# A helical minibinder for YceD

A methionine sits in a loop of YceD, the large ribosomal RNA subunit accumulation protein of Salinisphaera, near a leucine-rich helix and acidic side chains. A 76-residue binder with two helices is modelled against this surface. All structures and binding outcomes here come from computation, and none is measured.

Target sequence: MSSGQQLTRQIDYRRRALDKANLGGHLTLSALPRTKEVVVADSGVPVKVSLQLDEDVQRRVVLTGRVQTTLMLACQLCLQPTEETMDVGVAGIVVASDEAAAAVPREWEPILTDGDMLDVHALIDDELLLALPMTVQCDRPECRAAYDTEQQAPEETPAEKKPNPFAALKSLKSDDDASR

Starting binder: VAVSQVEEQIEYYTKRFSLRLEALKEKMKTSKKTSKKTKKKIIKVLKQKPKFFKFMKKIMKKLKKKKKKKKKKKKK

Computed backbone of the complex, before any changes:
């Protein structure tokens, strides 16, 4: 099937590489469960994928591709949905063992699979998660105005008693930690 | 509203960063020898780690400030 169709989850990557296949299609976020967890609204833009499989001179399976979409992510300030355009390149050598992964040239990334089939949905899910921006910020004037107002008041009392979700990473503490 | 909004920010960005770290850990598992491209991805995520903690620190200060205002409102 060509572009405009939903990509199959599992592909026979060795056969596709022998055929020098070009695989194109679209995915919905239902196929990308971890990426879906950070999306806060439907952008109406499907995940467009194009993949090429080929063999290199050592008969290793080379996968290259491109993933394009628009994700609705929560604004770092107001949490309202904000469009983030994603255009991510994918490239790697598909291998079925840790030993084969260790032999992949340093210029290439190993793509490890558990068998004869490659899970393309999982691959794309990982690549989108890694490509996410750390934060996003919307253009709403009321959001920017509220942020500027809250920025000016300095912290005053150290009476924090409740559990801090980052306490396991680092303790908040007294004045000797004010190094900045 | 304001306190719960800040708590939602903390939960959302914590979850987002955790999902990225899990994906990074999967990439690290697939190679005993770190490829150049895998190293670049690792370094890119790790370079964001200090910015992420700085951002979360700002949010925590905002939470403390809003709780202080909430205490003042209750005492009236």

Each variant is compared with the template, the best design so far. Replacements are always in the binder.

## Q48L+K65H

Gln48, in the second helix, lies against target Met134, while Lys65 has no steady partner. With Q48L+K65H, the binder is predicted to bind less avidly. No reliable pose emerges. Leucine cannot hydrogen-bond as glutamine can, but either replacement could be responsible.

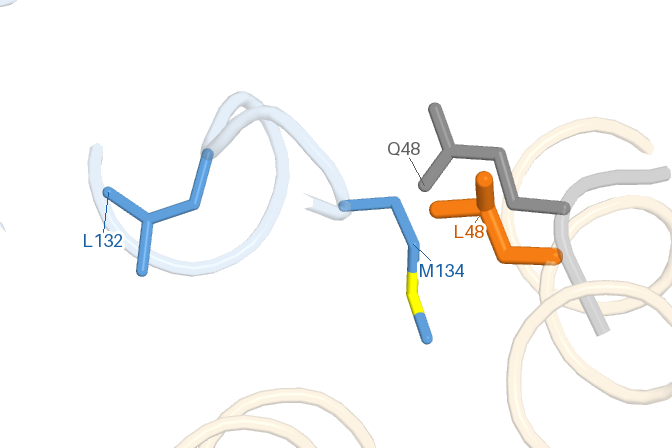
Q48L near target Leu132 and Met134, with the old side chain gray, the new one orange and target residues blue. Only one of the repeated predictions is pictured each time, with dashes for its possible hydrogen bonds; some don't hold up in repeat predictions, and the text doesn't count them.

## Y12A+S35V

Tyr12, in the first helix, rests on target Val38, Val40 and Ala74 and hydrogen-bonds to the backbones of Val38 and Ala74. Loop residue Ser35 touches target Arg106 and bonds to the Trp108 backbone. The pair is predicted to reduce affinity sharply. The binder's placement becomes uncertain, plausibly because two hydroxyls and an aromatic ring disappear together.

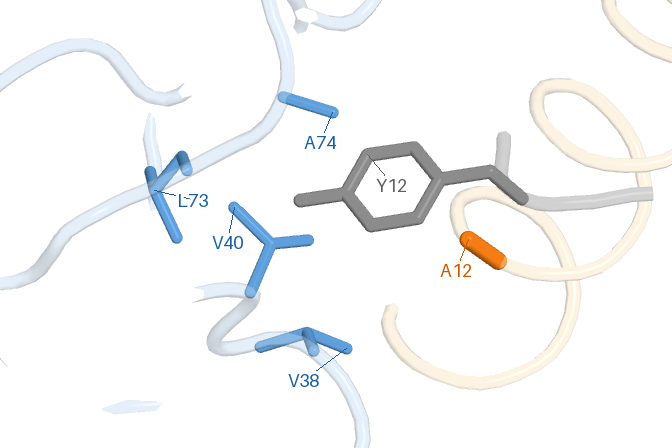
Y12A, overlaid on the template's pose, with target Val38, Val40, Leu73 and Ala74.

## M56K+L63W

Neither Met56 nor Leu63, both in the second helix, steadily touches the target. As modelled, replacing them likely makes a looser binder. The new residues also lack partners, and binder Arg16 loses its packing against target Leu132, suggesting an indirect effect.

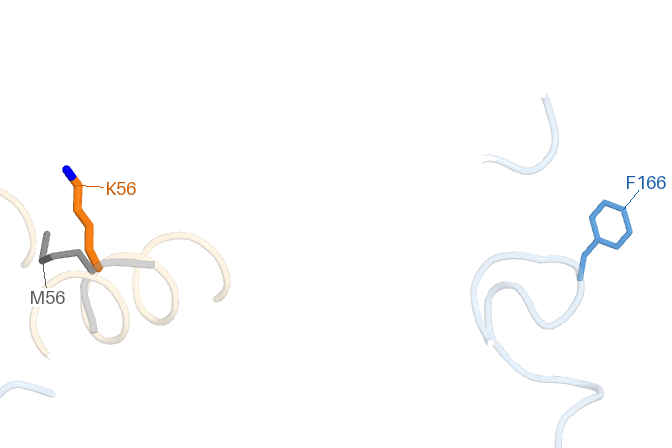
M56K with target Phe166.

## E7R+S31R

In the first helix, Glu7 has no regular partner and Ser31 sits against target Pro110. With two arginines, the binder is expected to bind far less avidly. The model finds no dependable pose. Crowding near Pro110 or extra positive charge on a lysine-rich binder could be the cause.

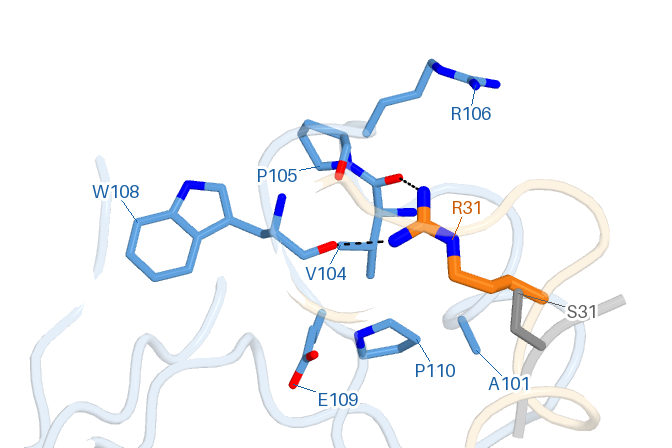
S31R among target residues including Arg106, Trp108, Glu109 and Pro110.

## Y13F+K33F

Tyr13 hydrogen-bonds to the backbones of target Ala74 and Gln76 and leans on Gln76 and Thr135. Lys33, in the loop, grazes target Ala102. The two phenylalanines are predicted to reduce affinity. The complex is poorly defined. Losing the tyrosine hydroxyl is a plausible cause, though K33F may contribute.

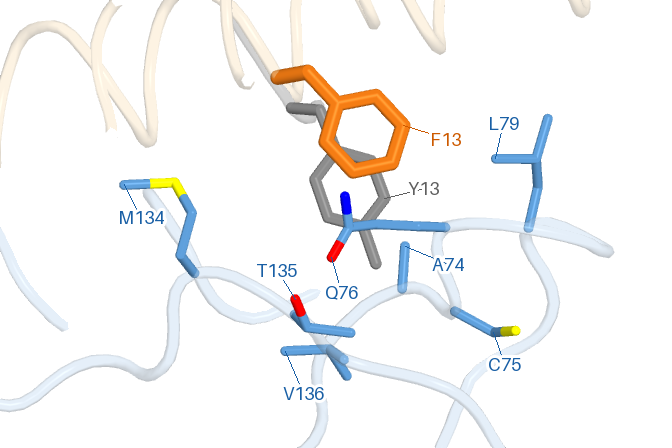
Y13F with target residues including Ala74, Gln76 and Thr135.

## T14V+K68H

Thr14 and Lys68, one in each helix, make no lasting target contact. T14V+K68H is computed to loosen binding. No trustworthy pose results, and the original contacts offer no explanation.

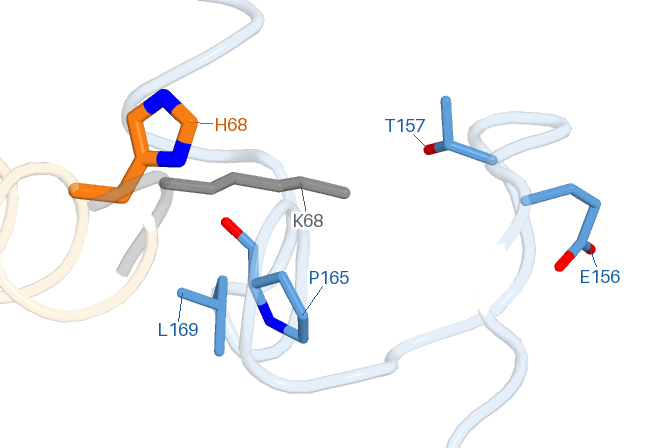
K68H with target Glu156, Thr157, Pro165 and Leu169.

## V1M+R20K

Terminal Val1 has no steady partner. Arg20, in the first helix, hydrogen-bonds to the backbones of target Leu129, Leu130 and Leu132 and lies against Leu132. With V1M+R20K, the binder is predicted to bind more avidly, and this variant becomes the template.

Lys20 keeps all three bonds, as suits a cation facing carbonyls at a helix end, and now touches target Met134. In the shifted pose, Met1 meets target Cys78 and binder Leu24 meets Leu130, although binder Gln5 and Arg16 lose contacts. The added nonpolar packing may explain the gain, which neither replacement can claim alone.

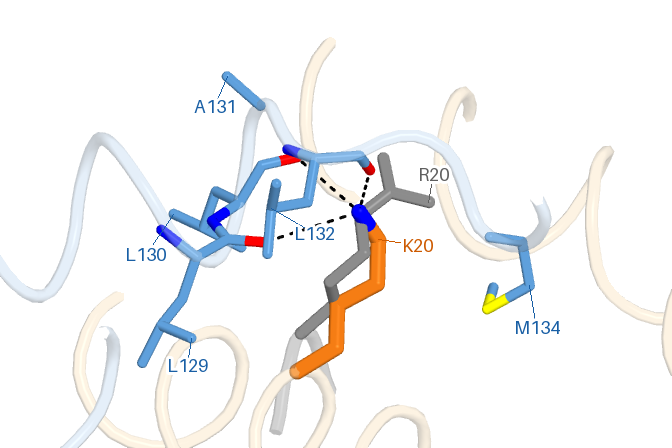
R20K with target Leu129, Leu130, Ala131, Leu132 and Met134.

## Q5E+K72P

Gln5 now only brushes target Leu79, and Lys72 has no stable contact. This pair is predicted to reduce affinity. Glu5 brushes the same leucine and Pro72 stays unpartnered, so contacts do not explain the loss, though proline can disrupt a helix.

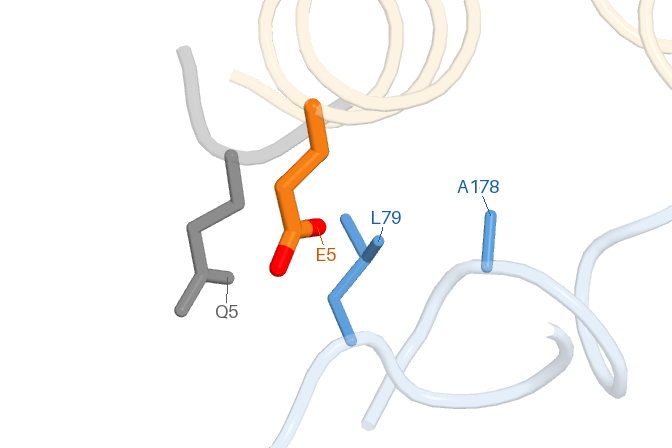
Q5E with target Leu79 and Ala178.

## T34R

Thr34, in the binder's loop, grazes target Ala101 and Arg106. T34R is expected to make a tighter binder and is carried forward. The arginine lies against target Ala102, while binder Thr30 gains contact with Pro110 and Phe52 with Thr135. Its longer reach may help seat the loop.

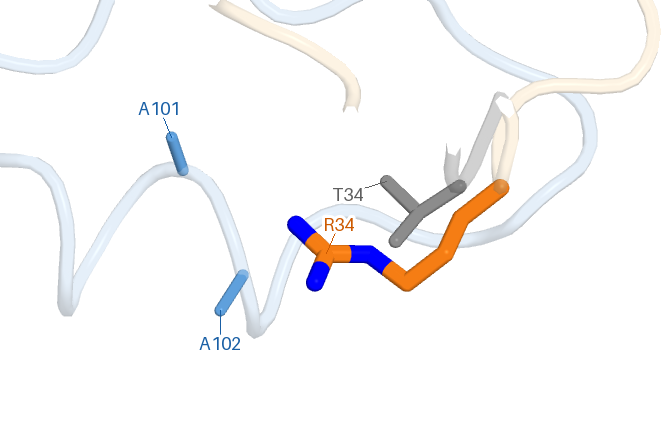
T34R with target Ala101 and Ala102.

## Y13G+K37N

Tyr13 retains its bonds to target Ala74 and Gln76, and Lys37, in the second helix, rests on target Glu109. With Y13G+K37N, the binder is predicted to bind much less avidly. Gly13 has no steady contact, Asn37 only skims Glu107 and Glu109, and the contacts just gained by Thr30 and Phe52 vanish. Both variants at position 13 suggest a need for tyrosine, though neither isolates it.

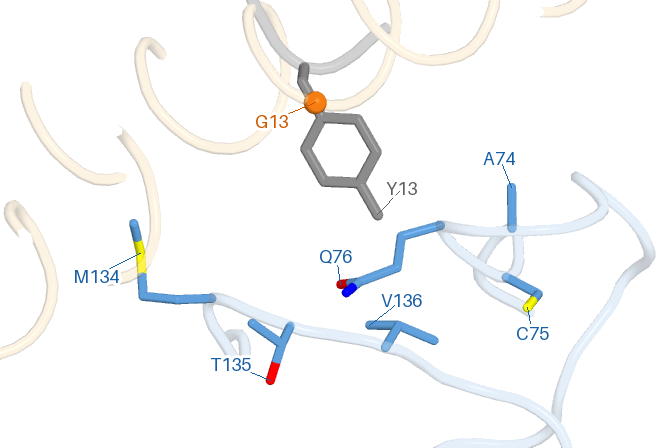
Y13G with target residues including Ala74, Gln76 and Thr135.

## K39R+Q48H

Lys39 lacks a regular partner, and Gln48 still adjoins target Met134. These replacements are predicted to reduce affinity greatly. Arg39 finds no partner and His48 keeps the methionine contact, but the pose moves. Binder Ala23 leaves target Asp126, and Lys36 loses its backbone bond to Arg106. Position 48 may need more than simple contact with Met134.

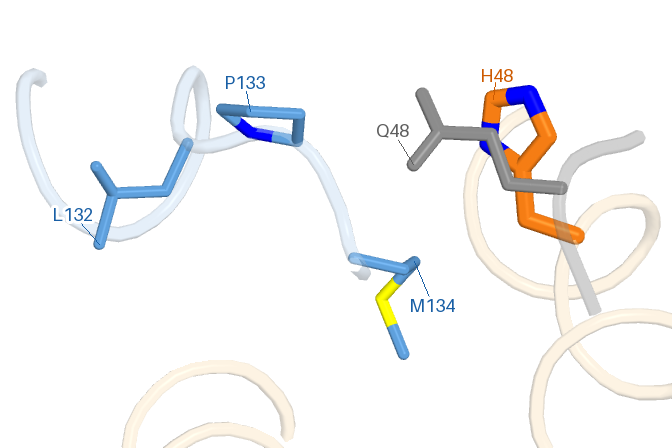
Q48H with target Leu132, Pro133 and Met134.

## F17Y+K20V

Phe17 and Lys20 both touch target Met134, and Lys20 bonds to the Leu130 and Leu132 backbones. As modelled, F17Y+K20V likely makes a far looser binder. Tyr17 adds a bond to the Met134 backbone, but Val20 scarcely reaches Leu129 and Leu130. The pose shifts, and binder Lys27 loses its salt bridge to target Glu109. Removing the lysine's amine probably costs more than the new hydroxyl supplies.

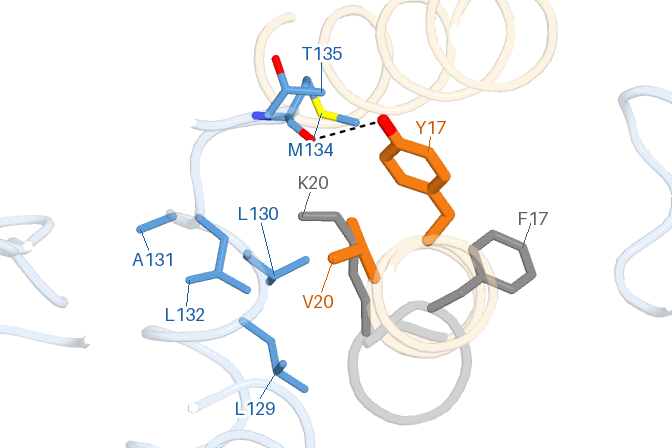
F17Y+K20V with target residues including Leu129, Leu130, Leu132 and Met134.

## T30I+K58E

Thr30 sits against target Pro110 and Leu112, while Lys58 lightly touches target Tyr147 and Gln151. With T30I+K58E, the binder is expected to bind more avidly, giving a new template. Neither new residue holds a steady contact. Binder Lys20 regains a backbone bond to target Leu129, while Ser31 leaves Pro110. The benefit may be indirect, perhaps through helix stability or charge balance.

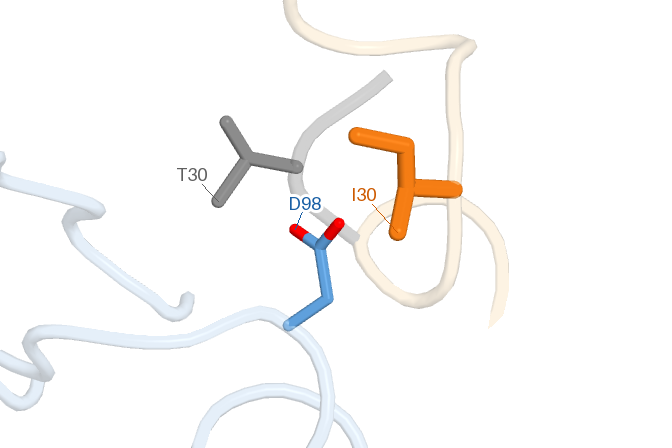
T30I, with the old binder overlaid on the new pose, and target Asp98.

## K36M+K66Q

Lys36 touches target Arg106, and their backbones share a hydrogen bond. Lys66 has no steady partner in this template. The pair is predicted to reduce affinity. Met36 preserves both interactions, Gln66 remains unpartnered, and binder Lys37 gains contact with target Glu109. The contacts leave the decline unexplained, although two positive charges are lost opposite an acidic target.

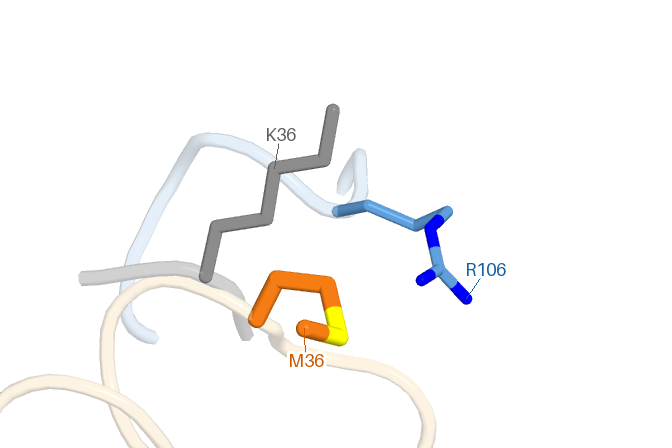
K36M with target Arg106.

## K65R

Lys65 makes no lasting contact. K65R is computed to leave the binder neither tighter nor looser, and the template stands. Arginine keeps the charge and only grazes target Glu155, apparently too little to matter.

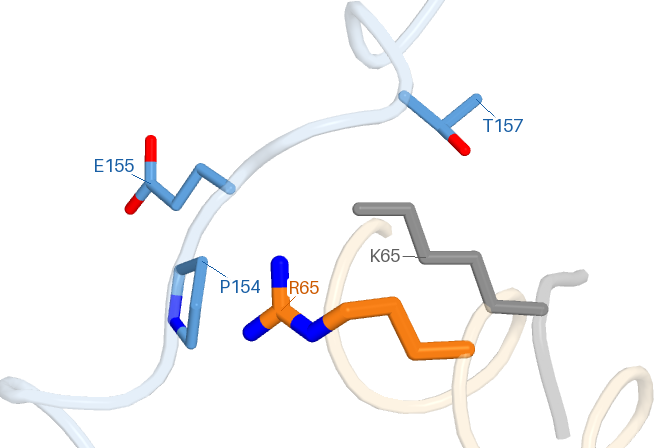
K65R with target Pro154, Glu155 and Thr157.

## Q5E+A23L

Gln5 skims target Leu79, and Ala23 sits against target Leu130. With Q5E+A23L, the binder is expected to bind less avidly. Glu5 still skims Leu79, while Leu23 reaches Asp126, Leu129 and Leu130. The pose changes and some contacts form, but binder Leu19 loses target Arg34, Glu37 and Leu129. The larger residue may displace the helix, although Q5E, now in two variants predicted to be weaker, could share the blame.

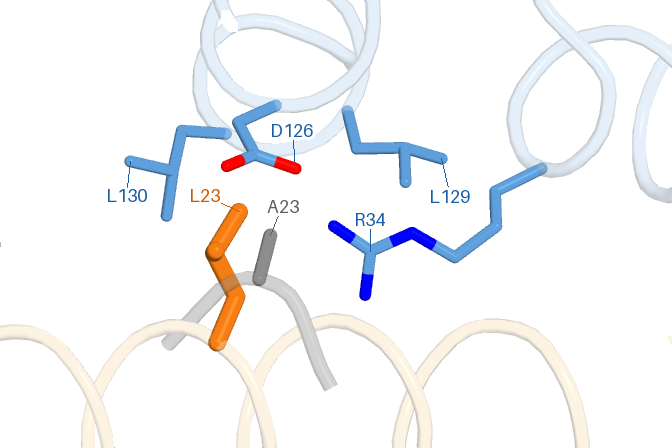
A23L with target Arg34, Asp126, Leu129 and Leu130.

## F17L+E26R

Phe17 rests on target Met134, while Glu26, further along the first helix, has no steady partner. F17L+E26R is predicted to enhance affinity and is adopted. Leu17 keeps the methionine contact. Arg26 forms a salt bridge with target Asp126 and lies against target Arg34 despite their like charges. As the pose adjusts, binder Ile30, Ser31 and Ser35 meet Leu112, Pro110 and Glu109, respectively. The salt bridge is an appealing explanation, but the smaller Leu17 may also help.

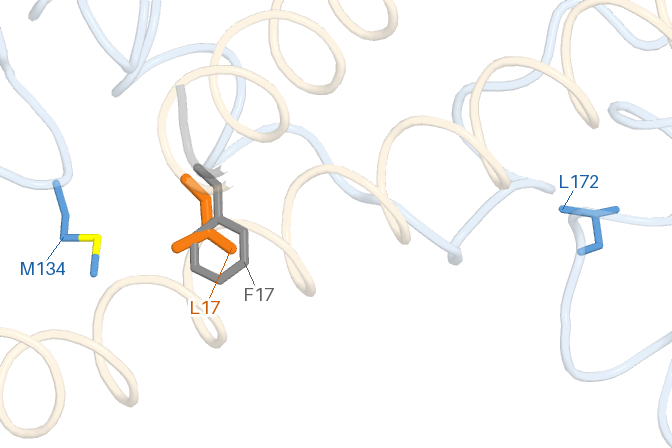
F17L with target Met134 and Leu172.

## The resulting design

The best design carries V1M+F17L+R20K+E26R+T30I+T34R+K58E. Its interface is modelled confidently, and it is predicted to bind far better than the starting binder.

Final binder: MAVSQVEEQIEYYTKRLSLKLEALKRKMKISKKRSKKTKKKIIKVLKQKPKFFKFMKEIMKKLKKKKKKKKKKKKK

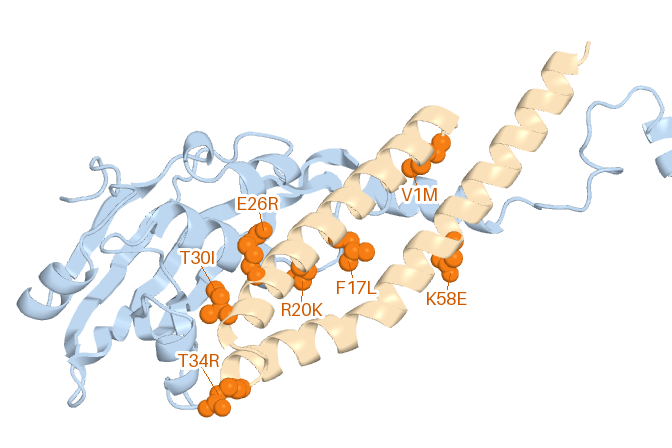
The final complex, with the target pale blue, the binder pale orange and side chains that differ from the start as orange spheres.

## What YceD asks of a binder

The predictions favor side chains that hydrogen-bond to the target's backbone: tyrosines at binder positions 12 and 13, both reaching Ala74, and lysine at 20, reaching Leu129, Leu130 and Leu132. Binder Leu17, Gln48 and Phe52 surround target Met134, while Leu19, a small Ala23 and Leu24 cover target Leu129 and Leu130.

Positive charges suit the acidic patches, with binder Arg26 facing Asp126, Lys27 and Lys41 facing Glu109 and Glu127, and Lys62 and Lys66 facing Glu150. In the binder's loop, serine at 35 bonds to the target's Trp108 backbone. Arginine at 34 is the only replacement predicted to help in isolation, although its Ala102 contact does not persist in the final model.

Because most replacements come in pairs, the cautions are provisional. The predictions argue against removing the tyrosines, shortening Lys20, enlarging Ala23 or Ser31, replacing Gln48 with leucine or histidine, and assuming that residues outside the interface can change freely.